Researcher: The target is Sarcocystatin-A, an insect protein, and the binder is a nanobody.

Target sequence: MKYVLILCVITLATVAYAQPQCVGCPSEVKGDKLKQSEETLNKSLSKLAAGDGPTYKLVKINSATTQVVSGSKDVINADLKDENDKTKTCDITIWSQPWLENGIEVTFNCPGEPKVVKKHSA

Starting nanobody: EVQLVESGGGLVQPGRSLTLSCAASGFAIENALMGWYRQAPGKQRELVAAIRYDLTKRADSVKGRFTISRDNAKNSIYLQMNSLRPEDTALYYCAAYDFVYDEEAYWGQGTQVTVSS

Here is the predicted structure of the unmutated complex.
């Protein structure tokens, strides 16, 4: 049991040797998989800008994790540009249940600002 | 055109095993969010297991008994169901979403699993 949990996490996590292995734990997104993180975030930014906001443009992704839950949960640290052309670094959490109406929940956690939670459909 | 075709359902006795298959066409499943859901009569549809990349999740009710897997070469996912119980009786659906190319999520038509003495 303990060793199976360790195997789920350990193959890429040299500094995470104290973390328990678990099925469904967050995993760092690297290499060509970051294109998937970028597309996930750009879809949500576009949907929100066309709807109730906020209006942000993606400047770059700094890091991302993904997790399989009831759907997919992506935590993305990214530089965003607002409608006043100002850049800020935010943590964006996207919980995607794309087969549900309004099943994609986006949380913007930007330093010095209240947390913003918005929903959209796939 | 995206299509998901489930197979492998049937009538089995409690304690036995079944393997469900879902063959996808119209997209490559490698980066997609894929999953198995089930719906018993009069109940809401519930997640059974999900997979993306090498990451998986199973519902607590099936932990230790069901295993989801993916074969990219066959563009298919599987659900190995062991130690089946009457409460596992349901219509089992495959679901898919490709974050890059899909504008909507997709469901298969389902395969019936019935567990009874």
């Amino acid at each position: 049991m303990k060793y199976v949990l360790i195997l789920c996490v350990i193959t890429l996590a040299t500094v995470a040797y104290a973390q328990p292995q678990c099925v469904g734990c967050p995993s760092e997104v690297k290499g060509d998989k970051l294109k998937q993180s970028e597309e996930t975030l750009n879809k949500s930014l576009s949907k929100l800008a066309a709807g109730d906001g906020p209006t942000y443009k993606l400047v770059k992704i700094n890091s991302a994790t993904t997790q399989v839950v009831s759907g997919s949960k992506d935590v993305i640290n990214a530089d965003l540009k607002d409608e006043n052309d100002k850049t800020k670094t935010c943590d964006i959490t996207i919980w995607s249940q794309p087969w549900l109406e309004n099943g994609i929940e986006v949380t913007f956690n930007c330093p010095g600002e209240p947390k913003v939670v918005k929903k959209h459909s796939a | 055109e995206v299509q998901l075709v489930e197979s492998g359902g049937g009538l089995v006795q409690p304690g036995r095993s079944l393997t469900l298959s879902c063959a996808a066409s119209g997209f490559a499943i490698e980066n997609a969010l894929m999953g198995w859901y089930r719906q018993a009569p009069g109940k809401q549809r519930e997640l059974v297991a999900a997979i993306r990349y090498d990451l998986t999740k199973r519902a607590d009710s099936v932990k230790g008994r069901f295993t989801i897997s993916r074969d990219n070469a066959k563009n298919s996912i599987y659900l190995q169901m062991n130690s089946l119980r009457p409460e596992d009786t349901a219509l089992y659906y495959c679901a898919a979403y490709d974050f890059v190319y899909d504008e909507e999520a997709y469901w298969g038509q389902g395969t019936q699993v019935t567990v009874s003495s």

Where is the site?

Modeller: It spans a helical face of the target, including K33, E39, T40 and K43, strand residues such as T66, V68 and S72, and loops carrying P98 and W99. All structures and binding effects here are computed, not measured. Numbering runs sequentially along each chain, without an antibody scheme.

Researcher: What does E103->T do in the binder's CDR3?

Modeller: E103 only grazes target A122. The variant is predicted to bind worse, with no reliable pose, so the start remains the parent sequence. That slight contact does not explain the loss.

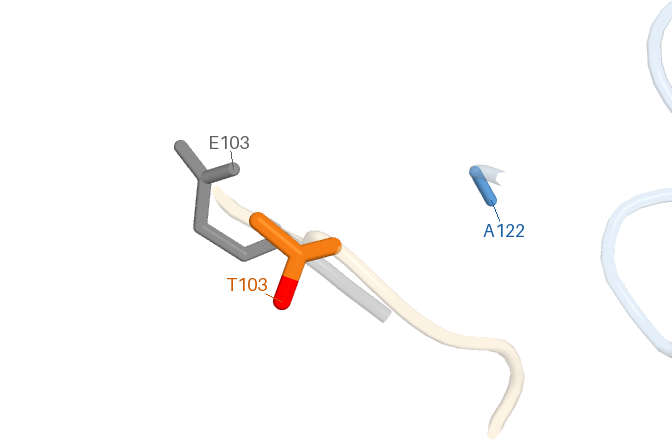
E103->T near target A122, with the old side chain gray, the new one orange and target residues blue. In every panel, a dashed line is a polar contact in that particular model; a bond that most other predictions lack is treated as absent in the text.

Researcher: And F99->L, in the same loop?

Modeller: F99 rests against target T40, S72 and S96, and its backbone hydrogen-bonds to K43. Predicted binding is far worse, and the pose is uncertain. In this parent sequence, the smaller leucine may be unable to replace the ring's packing.

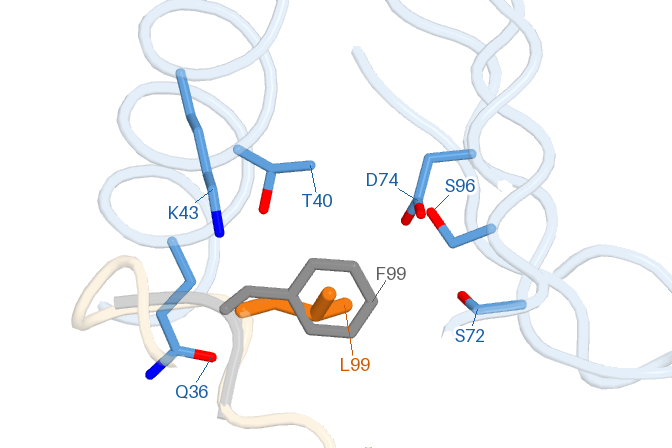
F99->L among target T40, K43, S72 and S96.

Researcher: What about V100->W next door?

Modeller: V100 lies against E39 on the target helix. With tryptophan, the nanobody is predicted to bind worse and has no clear placement. The large ring may be hard to accommodate there.

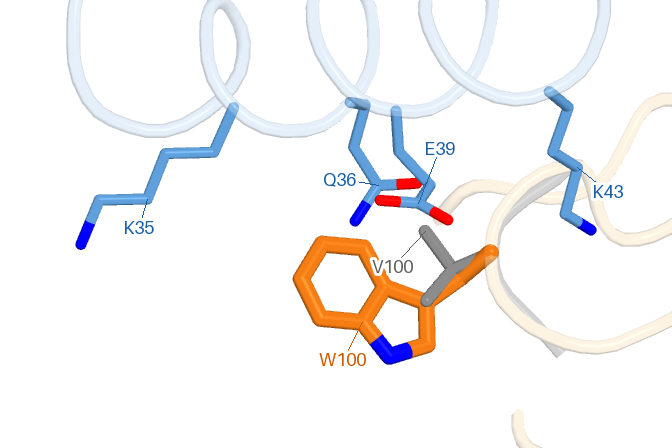
V100->W beside target Q36, E39 and K43.

Researcher: How does A96->F fare?

Modeller: This CDR3 alanine scarcely reaches target W99. The prediction is much worse binding, without a dependable pose. Added bulk might disturb the base of the binder's own loop.

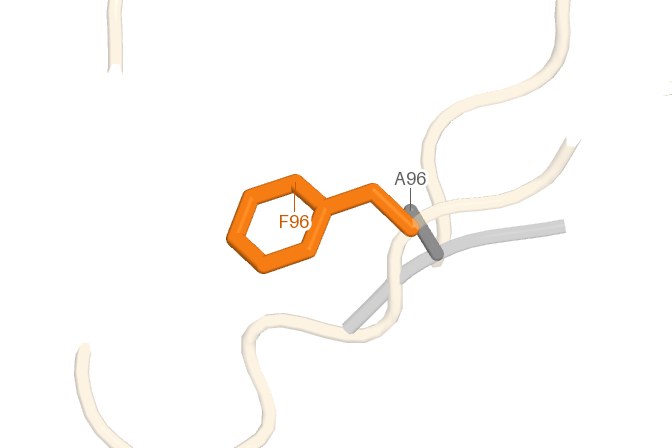
A96->F, with no target residue close enough to draw.

Researcher: And Y97->V?

Modeller: Y97, also in CDR3, hydrogen-bonds to target K43 and lies against P98 and A122. Valine is predicted to bind far worse, leaving the pose unresolved. It probably cannot bridge those residues without the ring and hydroxyl.

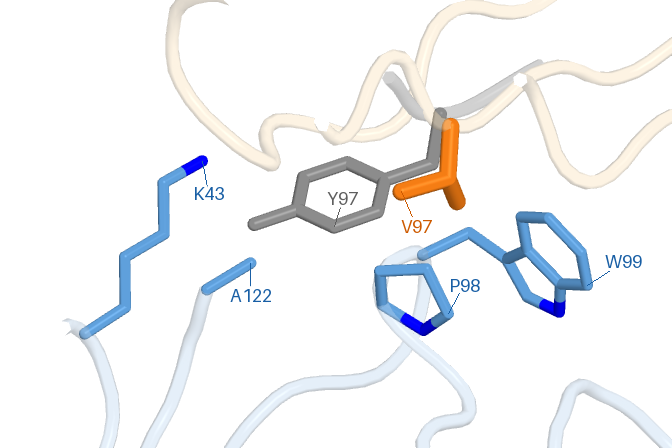
Y97->V laid onto the earlier design's pose, with target K43, P98, W99 and A122.

Researcher: What happens with D102->S?

Modeller: This CDR3 aspartate hydrogen-bonds through its backbone to target K43. The variant is predicted to bind better and becomes the parent sequence. Serine keeps that bond, so the gain may come from a small, neutral side chain suiting the loop.

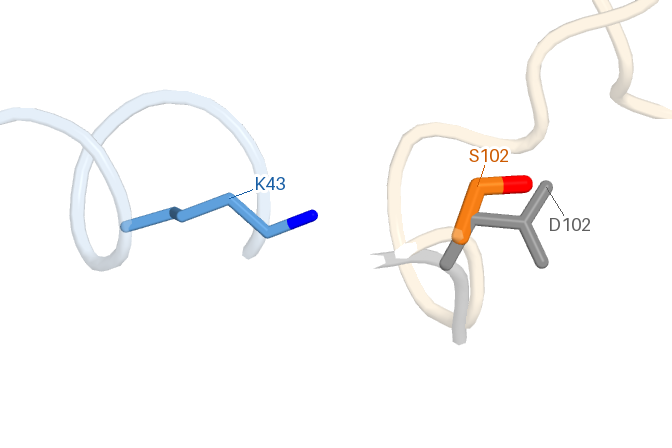
D102->S beside target K43.

Researcher: With S102 in place, what does F99->L do?

Modeller: F99 still meets target T40, S72 and S96, with its backbone bonded to K43. Again leucine is predicted to bind far worse, with no settled pose. S102 alone apparently cannot make up for losing the ring.

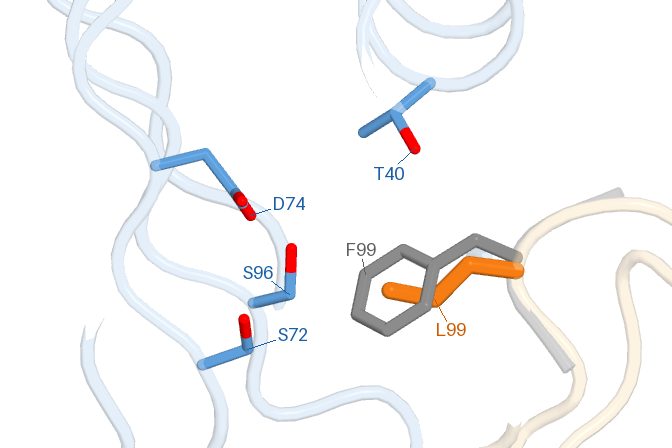
F99->L with target T40, S72, D74 and S96.

Researcher: What about L55->F, in CDR2?

Modeller: L55 sits against target S27, T66 and V68. Modelled binding gets much worse. Phenylalanine touches the same residues, and binder R52 gains a hydrogen bond to target S72, so the contacts do not explain it. The rigid ring may fit less well.

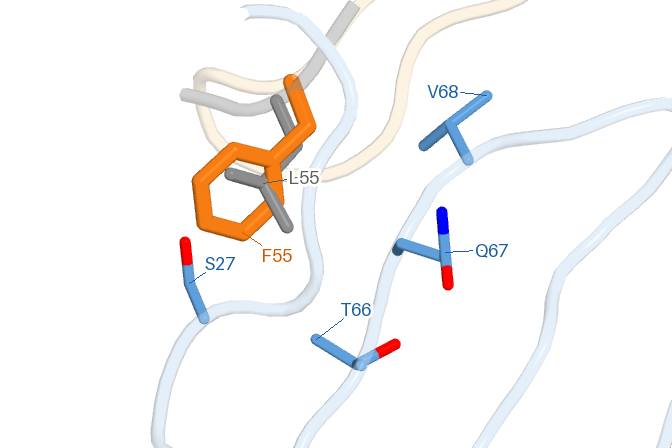
L55->F against target S27, T66 and V68.

Researcher: And V100->I?

Modeller: Here V100 touches target Q36 and E39. Predicted binding is about the same, and valine stays. Isoleucine keeps both contacts, suggesting that either branched, nonpolar side chain serves.

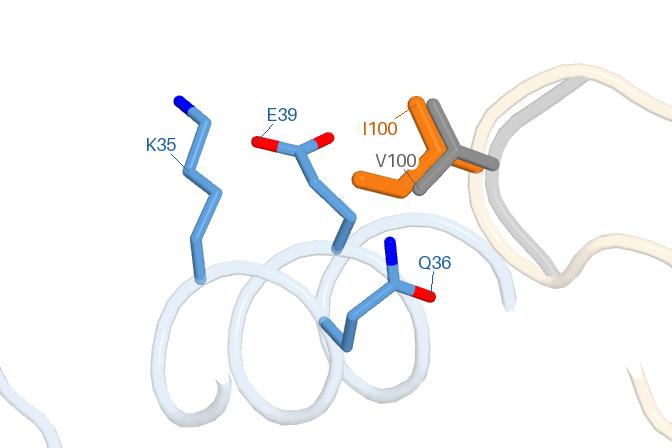
V100->I beside target K35, Q36 and E39.

Researcher: How about E103->S?

Modeller: E103 still just brushes target A122. Serine is predicted to bind worse, making only marginal contact with K43 and A122. As threonine also loses, glutamate's charge may matter, perhaps through longer-range attraction to target K43.

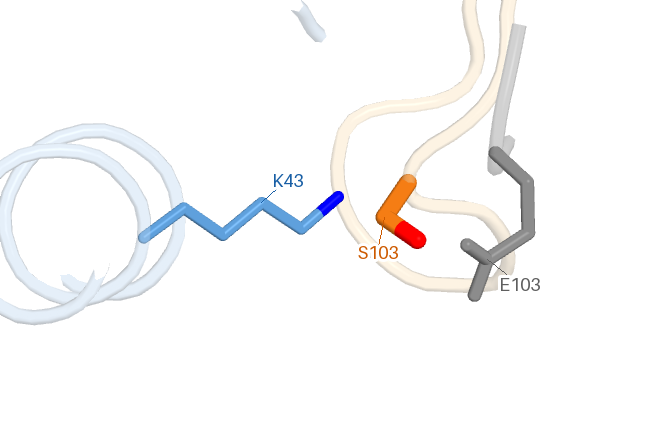
E103->S near target K43.

Researcher: What does the charge reversal K57->D do?

Modeller: K57, in CDR2, lies along target V68 and V69. Predicted binding is essentially unchanged, so lysine stays. Aspartate retains those contacts and hydrogen-bonds to the backbone of target S70, while binder R52 gains a bond to S72. Positive charge seems unnecessary here.

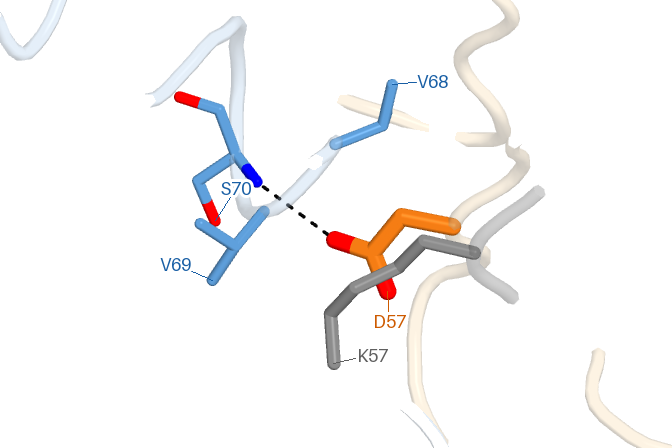
K57->D beside target V68, V69 and S70.

Researcher: And F99->T?

Modeller: This replaces the ring lying on target T40, S72 and S96, beside the backbone bond to K43. Far worse binding is predicted, with no trustworthy pose. Threonine is probably too short and polar for this patch.

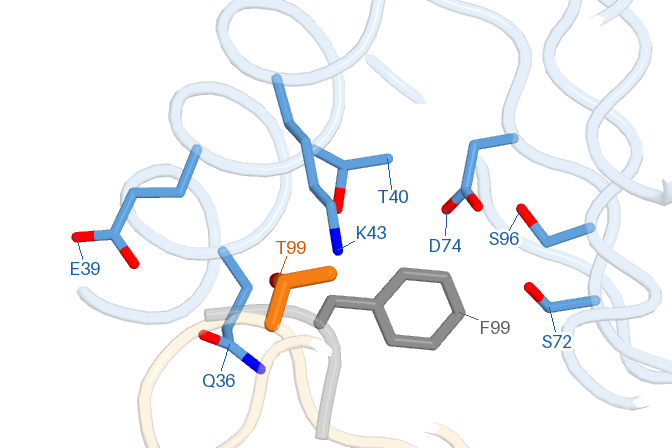
F99->T among target T40, K43, S72 and S96.

Researcher: What comes of A105->M?

Modeller: A105, late in CDR3, touches target P98 and W99. Methionine is predicted to bind better and joins the parent sequence. It meets the same pair, perhaps covering their nonpolar rings more fully. Elsewhere, binder Y37, L55 and F99 lose contact with target W99, V68 and S96 respectively, suggesting a shifted fit.

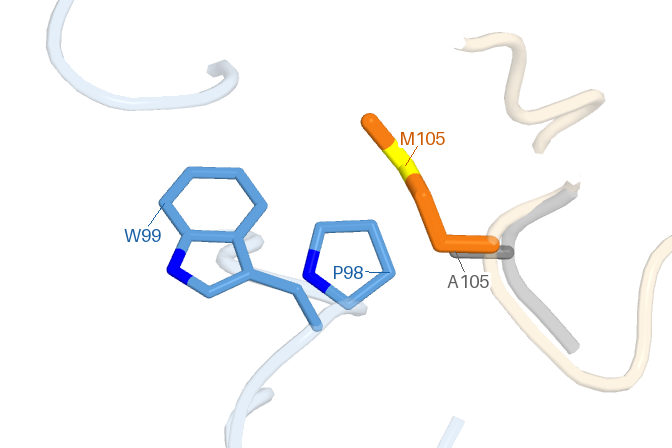
A105->M against target P98 and W99.

Researcher: How does K57->T compare?

Modeller: K57 still rests on target V68 and V69. This step is predicted to worsen binding. Threonine keeps both contacts, and binder Y37, R52 and L55 regain contacts with target W99, S72 and V68 respectively, which leaves the loss unexplained.

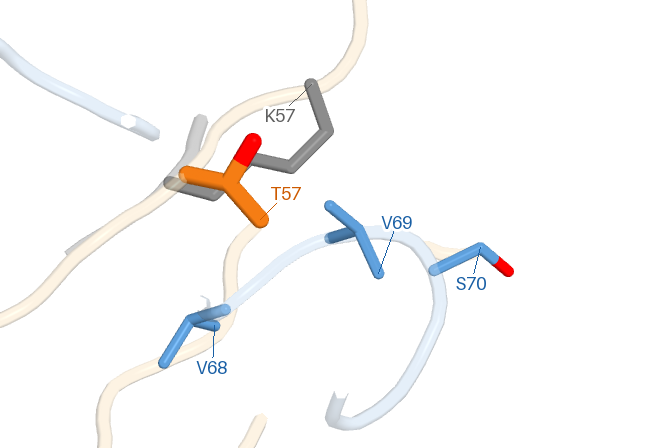
K57->T beside target V68, V69 and S70.

Researcher: And I51->V?

Modeller: I51, in CDR2, hardly touches target V68. The variant is predicted to bind about as well, and isoleucine stays. Valine has no consistent target contact, so this position probably contributes little directly.

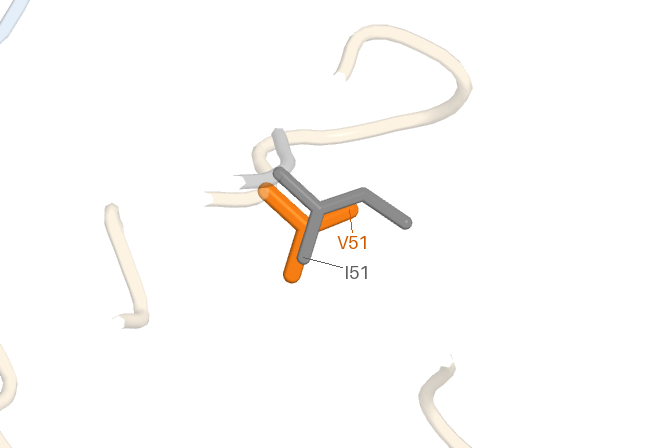
I51->V, with no target residue near enough to show.

Researcher: What does F99->L do with both S102 and M105 present?

Modeller: F99 now rests only on target S72. The variant is predicted to bind far better and becomes the parent sequence. Leucine touches target T40 and S72 and restores the backbone bond to K43, while binder R52 gains a hydrogen bond to T66. Only M105 distinguishes this from the previous F99->L step, so methionine may reposition the loop in a way that suits leucine.

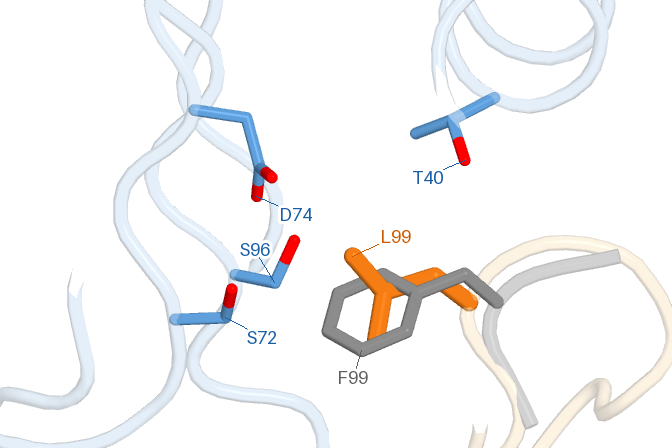
F99->L amid target T40, S72, D74 and S96.

Researcher: What about V100->S?

Modeller: V100 now touches target E39 and bonds to K43 through its backbone. Predicted binding becomes far worse, with no reliable placement. Together with tryptophan and isoleucine, this suggests a need for moderate nonpolar bulk.

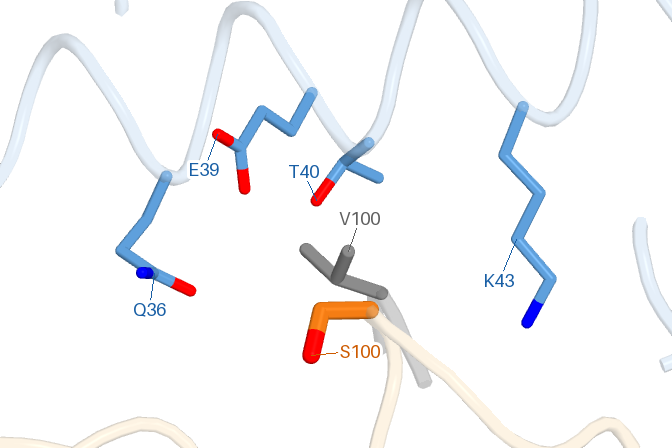
V100->S laid onto the earlier design's pose, with target Q36, E39, T40 and K43.

Researcher: And S102->E?

Modeller: S102 holds target K43 through its backbone. Glutamate is predicted to bind much worse, and its pose is uncertain. Both acidic residues trail serine here, so their charge or size may disfavor the loop's binding shape despite the nearby lysine.

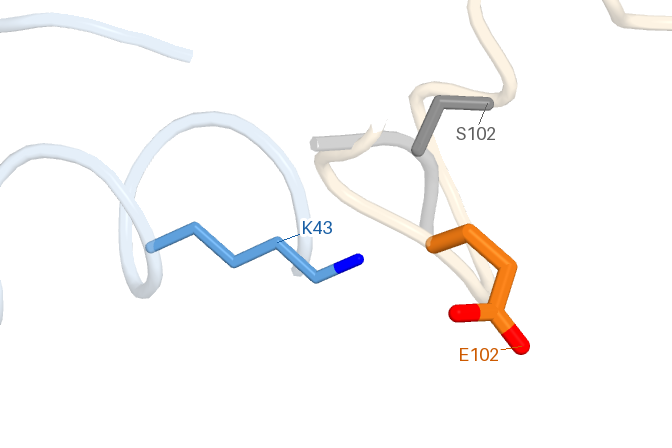
S102->E beside target K43.

Researcher: How does E103->Y fare?

Modeller: E103 again has only a glancing contact with target A122. Tyrosine is expected to bind far worse and yields no convincing pose. Every replacement tried here removes the charge, and extra bulk may compound that loss.

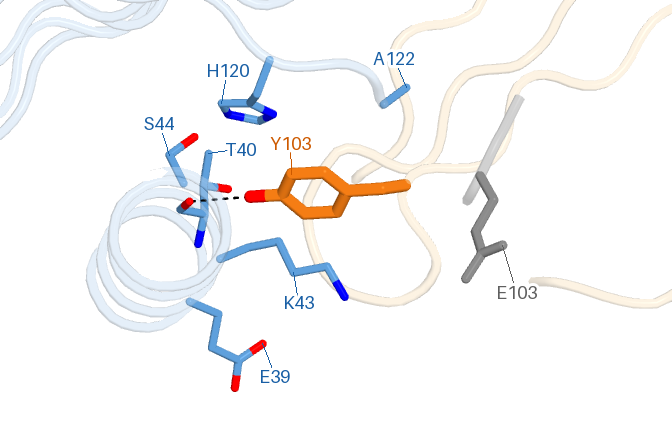
E103->Y near target K43, S44, H120 and A122.

Researcher: Which design is best overall?

Modeller: The one carrying D102->S, A105->M and F99->L, which has a confidently modelled interface and is predicted to bind far better than the start.

Its sequence: EVQLVESGGGLVQPGRSLTLSCAASGFAIENALMGWYRQAPGKQRELVAAIRYDLTKRADSVKGRFTISRDNAKNSIYLQMNSLRPEDTALYYCAAYDLVYSEEMYWGQGTQVTVSS

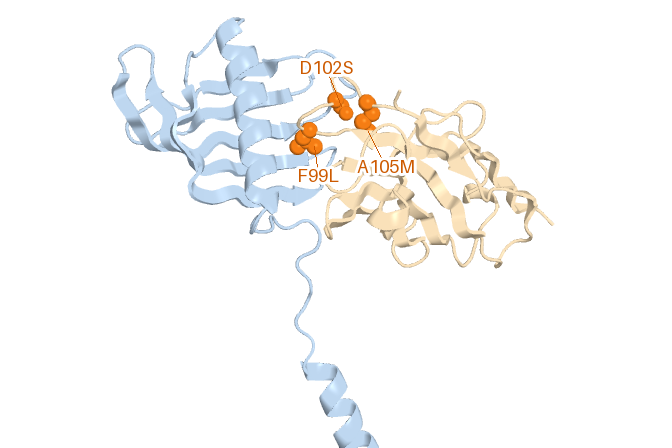
The final complex, with the target pale blue, the binder pale orange and the changed side chains L99, S102 and M105 as orange spheres.

Researcher: What does this target want from a binder?

Modeller: The predictions favor a CDR3 that bridges the target's helix and its P98 and W99 loop. Binder Y97 supplies a ring and a hydrogen bond to target K43, which also bonds to the backbone at binder positions 99, 100 and 102. Methionine suits 105, with leucine favored at 99 only alongside it. Position 100 prefers valine or isoleucine, 102 a small, neutral serine, and 103 glutamate.

Outside CDR3, binder E30, N31 and Y53 meet target K33, and R52 forms a salt bridge with target D74, though no edit tests these. Leucine is favored at binder 55, and either lysine or aspartate at 57.

The predictions argue against aromatic replacements at binder 55, 96, 100 and 103, valine at 97, threonine at 57, small polar residues at 99, 100 and 103, and acids at 102. They also show that an edit rejected in one parent sequence can be favored once another part of its loop changes.